# A nanobody against a bacterial glyoxalase-like domain protein

Our target is a glyoxalase-like domain protein from bacteria: MKHLANWIEIPVINLDRAIEFYSKILGVEFHRMEIGPIKYAIFPSDDSFNCGALVQGESYSPSDNGIIVYLDGGEDLDKILQKVETADGQIVMKKTFLSSEAGYIGFFIDTEGNRVGLQNP

We start from this nanobody, numbered sequentially along the chain: EVQLQASGGGLVQAGGSLRLSCAASRSLLEFQLHGWYRQAPGKQRELVASITNDGSTKYPDSVKGRFAISRDNAENTVYLQMNSLKPEDTAVYYCNTFGPGRGLFWGQGTQVTVSS

Backbone model:
């Protein structure tokens, strides 16, 4: 197993609202797809890695407990966290040093109610 | 990983027809949705046609009735039949394939030019 995860889905209640939030804090554009009643917004990826989507549909329920995904904090996860509140999210852990190996982490609640991590190794 | 090879573009007179092909390096059945998109200079890439594994299709009004998407699972190829072509159909055409759990993959573009 080279990677722990092959594909990650972040459940959302309102796809347009979630796209607006994640576009603002990450500075990215999403590609939209629909399969039947399920709506996807695909995170951008480089040529070597497809990572996941925001997904709206039956059985896709946001939660602030359970599994936590840590998104790539880019050069400095504080640049992302600074945008969270103006994008209508909530910071729940400011940039925090863990160790020289793990680097920095932080947590926020997105507009859908998911608790999501950020990490700079 | 899947590689998509789009081909069949070219120069055609208005009113003419072209058929584009998108050959996949893996079985089409590993994915759930296949599509054709186009991008004219200075414009956003837009959906032209899509087809699911169960054969359901979608088309924007701008091409409905003129374009038809189909697939051949034995040849791992998705087709776009373009009829009654207009100068505004001029664009680079891209195919893609998508599956939850697999990802979204794009082919290289093929140029379609419709002269008046």
């Amino acid at each position: 197993m080279k990677h722990l995860a092959n594909w990650i889905e972040i459940p959302v209640i309102n796809l347009d609202r979630a796209i607006e939030f994640y576009s603002k804090i990450l500075g990215v554009e999403f590609h939209r797809m629909e399969i039947g009643p399920i709506k996807y917004a695909i995170f951008p990826s480089d040529d070597s890695f497809n990572c996941g989507a925001l997904v709206q549909g039956e059985s896709y329920s946001p939660s602030d407990n359970g599994i936590i995904v840590y998104l790539d904090g880019g050069e400095d996860l504080d640049k992302i966290l600074q945008k969270v509140e103006t994008a209508d999210g909530q910071i729940v852990m400011k940039k925090t040093f863990l160790s020289s190996e793990a680097g920095y982490i932080g947590f926020f609640i997105d507009t859908e109610g998911n608790r999501v991590g950020l990490q700079n190794p | 990983e899947v590689q998509l090879q789009a081909s069949g573009g070219g120069l055609v007179q208005a009113g003419g027809s072209l058929r584009l092909s998108c050959a996949a390096s893996r079985s089409l059945l590993e994915f759930q949705l296949h599509g054709w998109y186009r991008q004219a200079p200075g414009k956003q890439r837009e959906l032209v046609a899509s087809i699911t594994n169960d054969g359901s299709t979608k088309y924007p009004d701008s091409v409905k009735g003129r374009f038809a998407i189909s697939r051949d699972n034995a040849e791992n190829t998705v087709y776009l039949q373009m009829n009654s072509l207009k100068p505004e159909d001029t664009a680079v055409y891209y195919c893609n394939t998508f599956g939850p759990g697999r990802g979204l993959f794009w082919g290289q573009g093929t140029q379609v030019t419709v002269s008046s």

All structures and outcomes here are computed predictions, and none has been tested in an experiment.

## CDR3 and the target's Trp7 and Asn50

We begin in the binder's CDR3 with Gly103His + Leu104Val, and predicted affinity falls sharply. In the starting design, Gly103 just grazes the target's Trp7 and Asn50. Leu104 rests against target His31, Met33 and Ile42, and its backbone hydrogen-bonds to Asn50. The variant cannot be placed reliably, so we have no new contacts to read and cannot separate the two mutations.

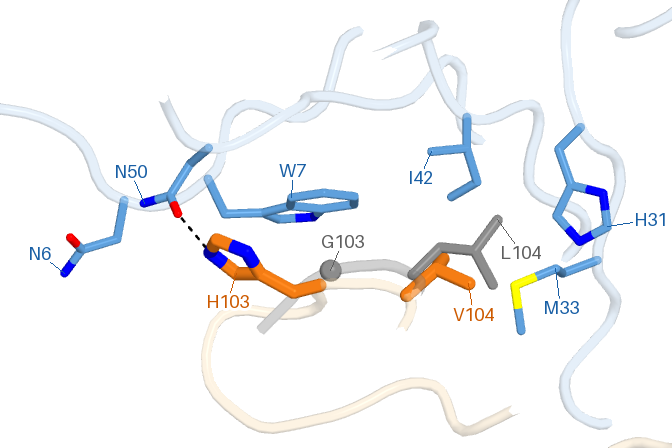
Gly103His + Leu104Val, with old side chains gray, new ones orange, and target residues including Trp7, Met33 and Asn50 blue. Only one of the repeated predictions is pictured each time, with dashes for its possible hydrogen bonds; only those that persist from model to model count as bonds in the text.

Back on the starting design, we try Asn96Gln + Gly103His. Predicted affinity is again far lower. The binder's Asn96 only brushes target His31 and Met33, and with the longer amide and the histidine there is no trustworthy complex. Both rounds share Gly103His, which suggests that position 103 lacks room for a ring or needs glycine's flexibility.

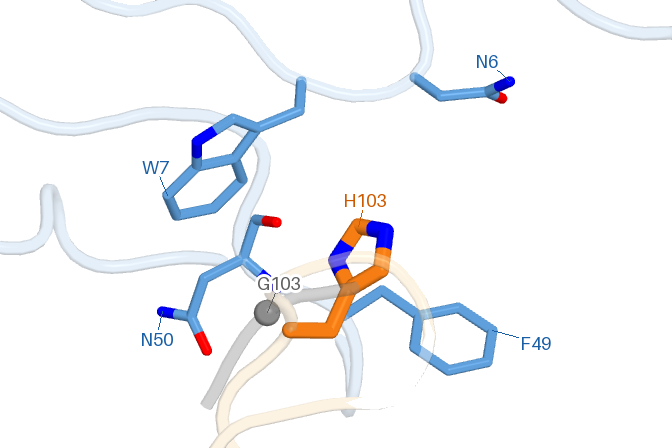
Gly103His beside target Asn6, Trp7, Phe49 and Asn50.

Next comes Phe98Tyr + Gly101Ala, and predicted affinity falls. The binder's Phe98 sits among target Trp7, Met33, Ile35, Tyr40 and Ile42, while Gly101 skims Trp7. Burying a hydroxyl in that largely nonpolar patch could be costly, but the variant's placement is uncertain, and the alanine may matter too.

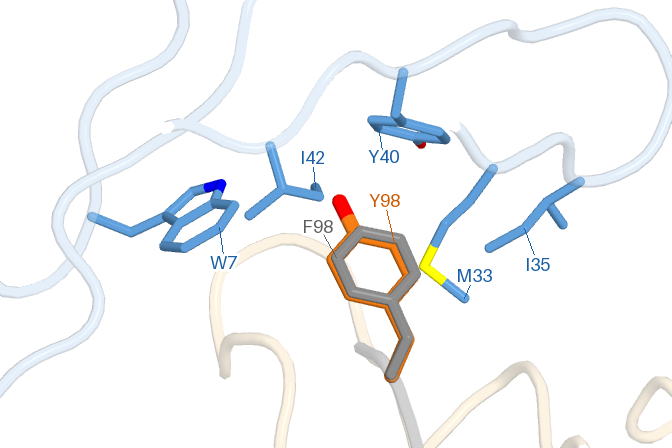
Phe98Tyr among target Trp7, Met33, Ile35, Tyr40 and Ile42.

With Phe98Arg + Gly103Ser, predicted affinity falls a long way. We have swapped the ring in that same patch for a charged side chain and replaced the glycine near target Asn50. No dependable binding mode emerges. Burying a charge is a plausible penalty, although this pair cannot prove it. The starting design remains the running best.

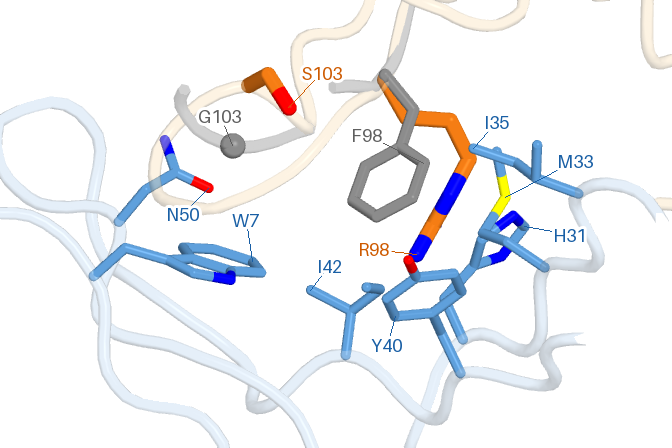
Phe98Arg + Gly103Ser laid onto the earlier design's pose, near target Trp7, Met33, Tyr40 and Asn50.

## The loops around the target's Met33

Now we pair a CDR1 mutation with one in CDR3, Leu33Tyr + Leu104Val, and predicted affinity rises. The binder's Leu33 lies against target Met33 and Ile35; tyrosine keeps both and also reaches Glu34. The shorter Val104 lets go of target His31 but retains Met33, Ile42 and the backbone hydrogen bond to Asn50.

The binder's framework contacts shift too. Tyr37 trades its packing against target His31 for a hydrogen bond to the backbone of target Arg32, while Gln44 meets target Glu29 and Arg45 takes over at His31. This wider footprint may explain the gain, though neither mutation can claim it alone. We carry both forward as the running best.

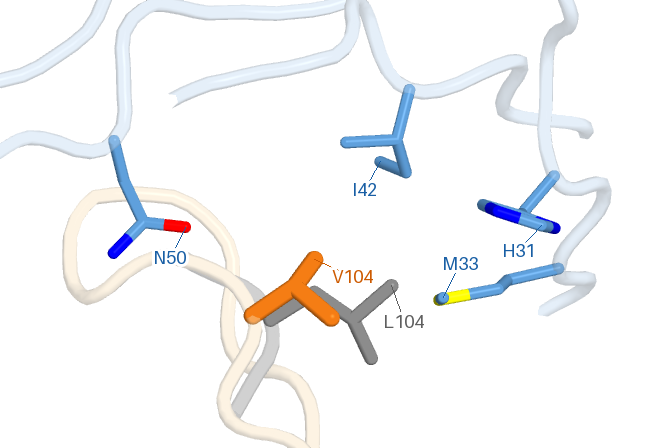
Leu104Val with target His31, Met33, Ile42 and Asn50.

From there, Gly103Phe + Val104Leu gives a much lower predicted affinity. Gly103's light touch on target Trp7 and Asn50 and Val104's packing give way to an unreliable model. Leucine was tolerated at 104 in the starting design, so suspicion again falls on a ring at 103.

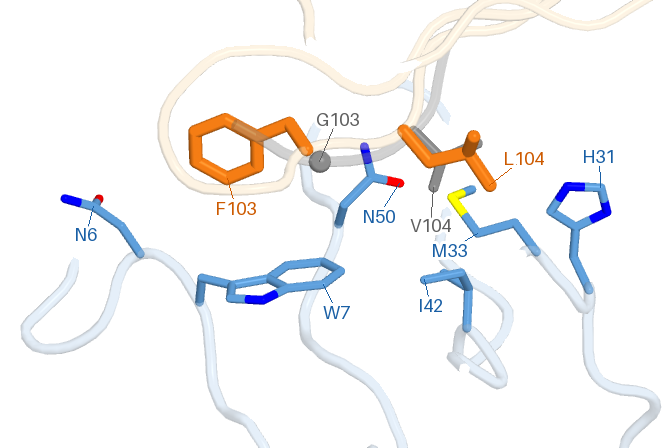
Gly103Phe + Val104Leu near target Trp7, Met33, Ile42 and Asn50.

The next round is Pro100Met + Val104Gln, and predicted affinity falls steeply. In the running best, Pro100 lies against target Ile35 and Tyr40, and Val104 against target Met33 and Ile42. The variant has no convincing placement. Losing proline's rigidity could hurt, and so could setting a polar amide against nonpolar neighbors.

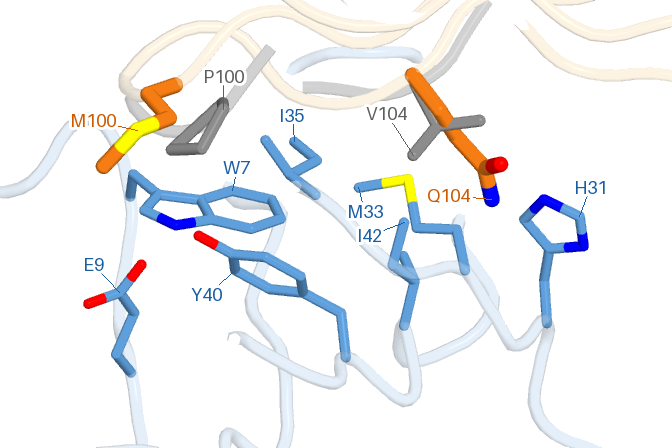
Pro100Met + Val104Gln with target Met33, Ile35, Tyr40 and Ile42.

What about Val104Tyr alone? Predicted affinity is far lower, and this time one mutation is responsible. We cannot tell where the tyrosine sits, but the space that valine occupies beside target Met33 and Ile42 probably cannot accommodate a large ring.

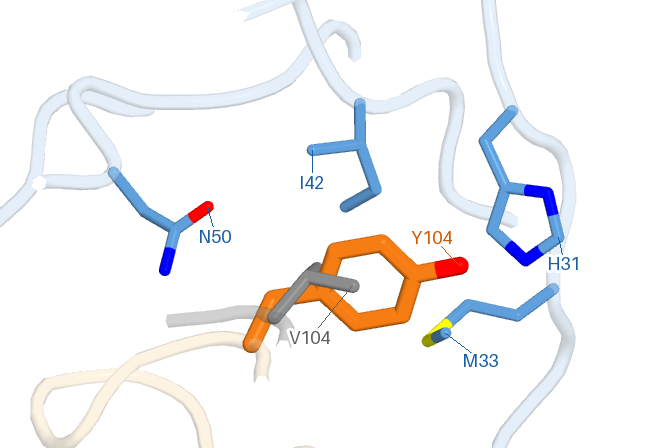
Val104Tyr beside target His31, Met33, Ile42 and Asn50.

## The target's Glu34 and Tyr40

We turn to Lys58Thr + Phe98Tyr, where predicted affinity falls heavily. Lys58, in the binder's CDR2, forms a salt bridge with target Glu34 that a short, neutral threonine cannot make. Phe98 again gains a hydroxyl in its nonpolar patch. The complex is too uncertain to interpret, and either change could contribute.

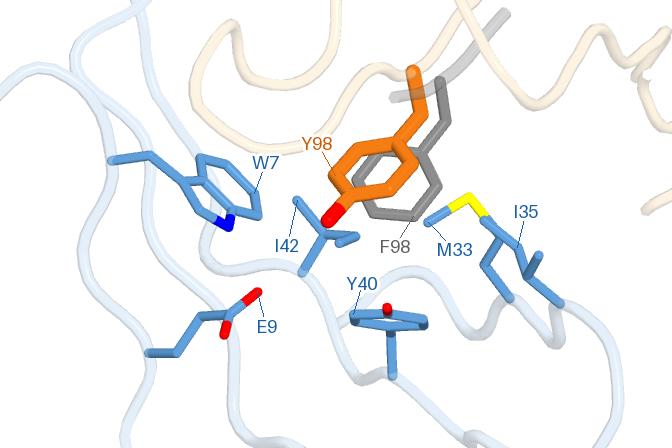
Phe98Tyr with target Trp7, Glu9, Met33, Ile35, Tyr40 and Ile42.

Take Pro100Ile by itself, and predicted affinity is much lower. Where proline nestles against target Ile35 and Tyr40, isoleucine only grazes Glu9 and Tyr40. The framework contacts we gained earlier disappear, and the binder's Tyr37 and Asn96 hydrogen-bond to target His31 instead. Since isoleucine is also nonpolar, proline probably contributes through its shape and its restraint on the loop.

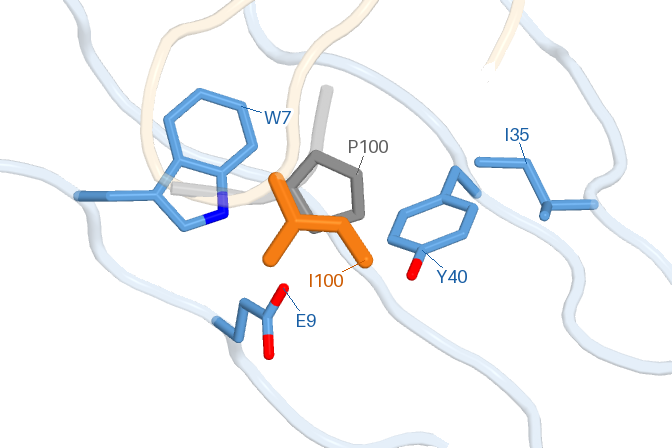
Pro100Ile near target Trp7, Glu9, Ile35 and Tyr40.

## CDR1 and the flanks of CDR3

Our next pair, Tyr33Ser + Val104Asp, lowers predicted affinity. The binder's Ser33 still touches target Met33 and Ile35 but no longer reaches Glu34. Asp104 keeps target Ile42 and the backbone bond to Asn50, loses Met33, and hydrogen-bonds to His31. The binder's Tyr37 also returns to His31, and the newer framework contacts go. The added hydrogen bonds apparently do not repay what is lost.

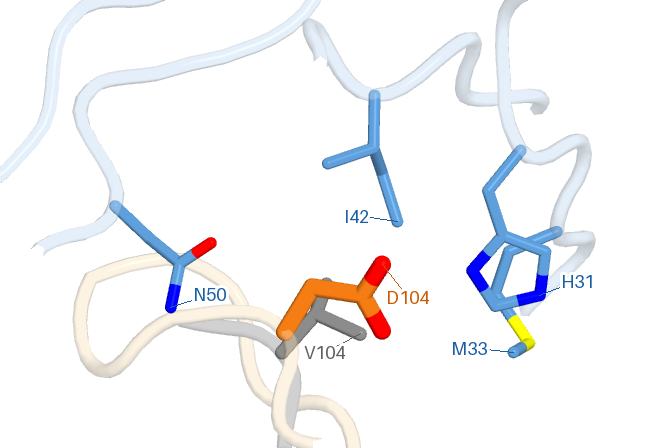
Val104Asp with target His31, Met33, Ile42 and Asn50.

When we make Gly101Tyr, predicted affinity falls. This CDR3 glycine lightly brushes target Asn6 and Trp7, whereas the tyrosine finds no consistent partner. The loop may be giving up glycine's backbone freedom for nothing in return.

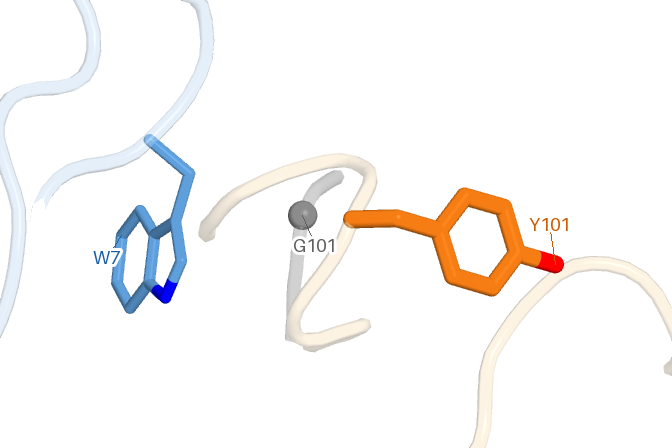
Gly101Tyr near target Trp7.

Over in CDR1, Gln32Arg leaves predicted affinity lower. The binder's glutamine scarcely reaches target Ile35, and arginine settles against it more fully. So we see more contact with a poorer result, and the contacts do not tell us why.

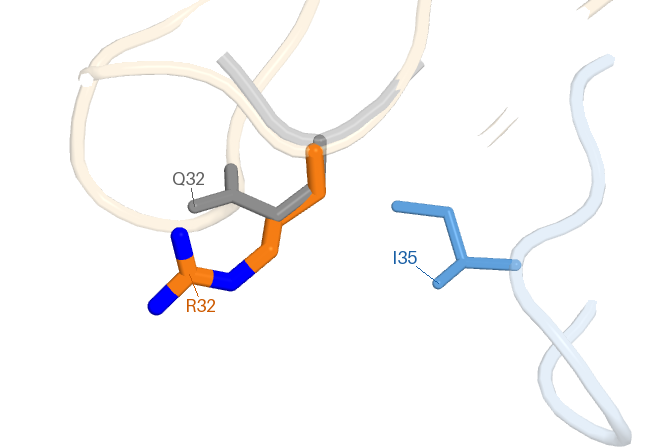
Gln32Arg beside target Ile35.

## Along the target's Met33 and Ile35

In CDR2 we try Thr52Met, and predicted affinity falls sharply. The binder's Thr52 rests on target Ile35. Methionine might seem a natural partner for isoleucine, yet the variant has no reliable binding mode. Perhaps this site needs threonine's short, branched shape.

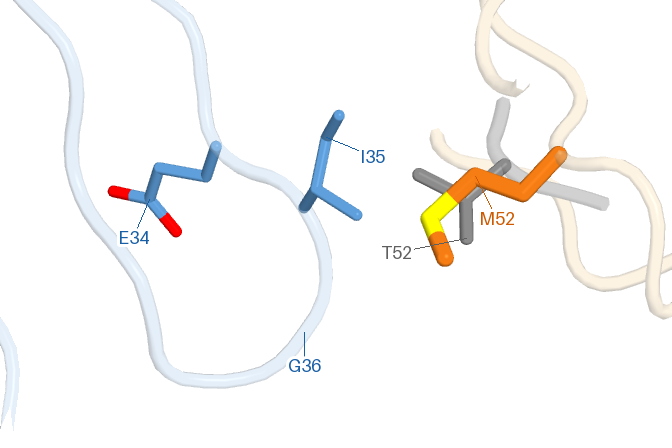
Thr52Met with target Glu34, Ile35 and Gly36.

Returning to CDR3 with Phe98Ile, we find predicted affinity far lower. Phenylalanine spans target Trp7, Met33, Ile35, Tyr40 and Ile42, while the isoleucine variant cannot be positioned with confidence. Being hydrophobic seems insufficient here. Taken with the tyrosine and arginine rounds, this points to a need for a flat, wholly nonpolar ring.

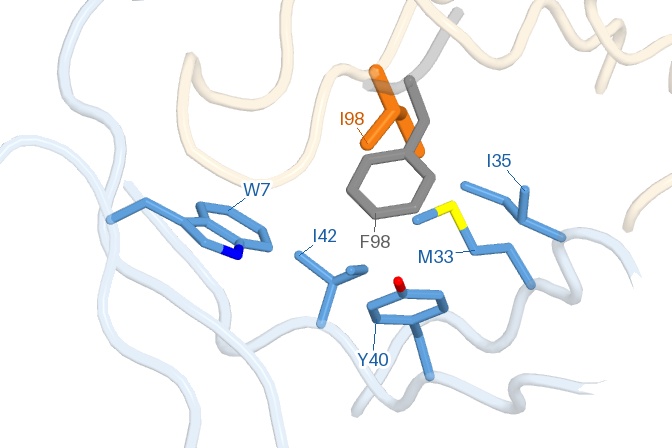
Phe98Ile among target Trp7, Met33, Ile35, Tyr40 and Ile42.

Then comes Thr52Tyr, with a large fall in predicted affinity. Threonine's contact with target Ile35 again gives way to an uncertain complex. A flexible chain and an aromatic ring have now both fared badly here, which is consistent with limited room.

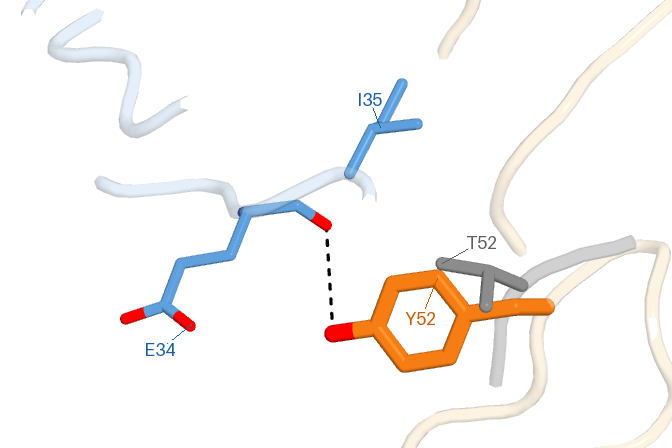
Thr52Tyr beside target Glu34 and Ile35.

At the base of CDR3 we make Asn96Thr, and predicted affinity rises. Asparagine hardly touches target Met33, but threonine sits against it, and the binder's Tyr37 and Trp106 now close in on the same methionine. Replacing an amide with a compact side chain bearing a methyl group probably lets this nonpolar cluster tighten. We keep the mutation.

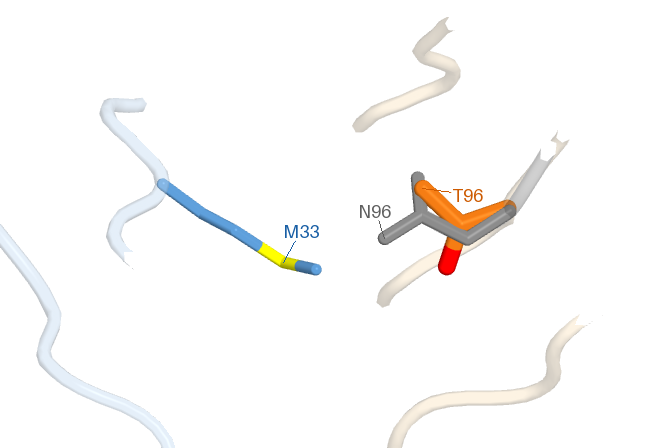
Asn96Thr beside target Met33.

## The whole interface

The overall best design carries Leu33Tyr + Asn96Thr + Leu104Val. Its predicted affinity is far higher than the starting design's, and its interface is modelled with moderate confidence.

Here is its sequence: EVQLQASGGGLVQAGGSLRLSCAASRSLLEFQYHGWYRQAPGKQRELVASITNDGSTKYPDSVKGRFAISRDNAENTVYLQMNSLKPEDTAVYYCTTFGPGRGVFWGQGTQVTVSS

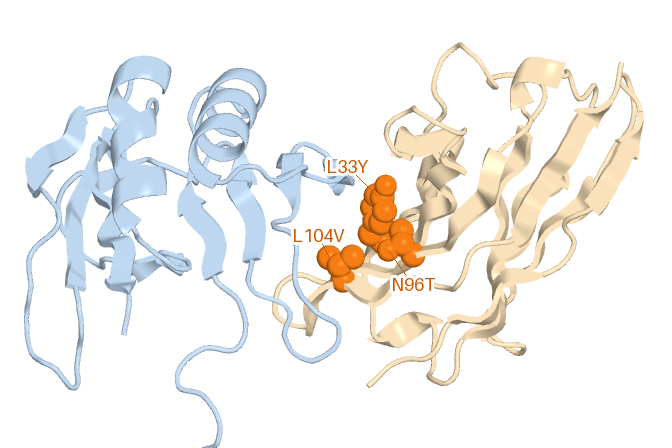
The final complex, with the target pale blue, the binder pale orange, and the side chains from Leu33Tyr + Asn96Thr + Leu104Val as orange spheres.

So what does this target want from a binder? The predictions favor close coverage of its nonpolar patch of Trp7, Met33, Ile35, Tyr40 and Ile42. On the binder, that means phenylalanine at 98, proline at 100, and compact threonines at 52 and 96. Tyrosine at 33 and valine at 104 are favored as a pair.

Around this core, the best model keeps the salt bridge from binder Lys58 to target Glu34, though that lysine was never changed alone. The framework takes part as well: Tyr37 and Trp106 flank target Met33, Arg45 meets target His31, and Gln44 reaches target Glu29.

The predictions argue against bulk at binder positions 52 and 104, and against replacing Phe98, Pro100 or Gly101. They also favor glutamine over arginine at binder position 32. On the evidence of paired mutations only, they favor keeping glycine at 103 and avoiding polar or charged side chains at 104.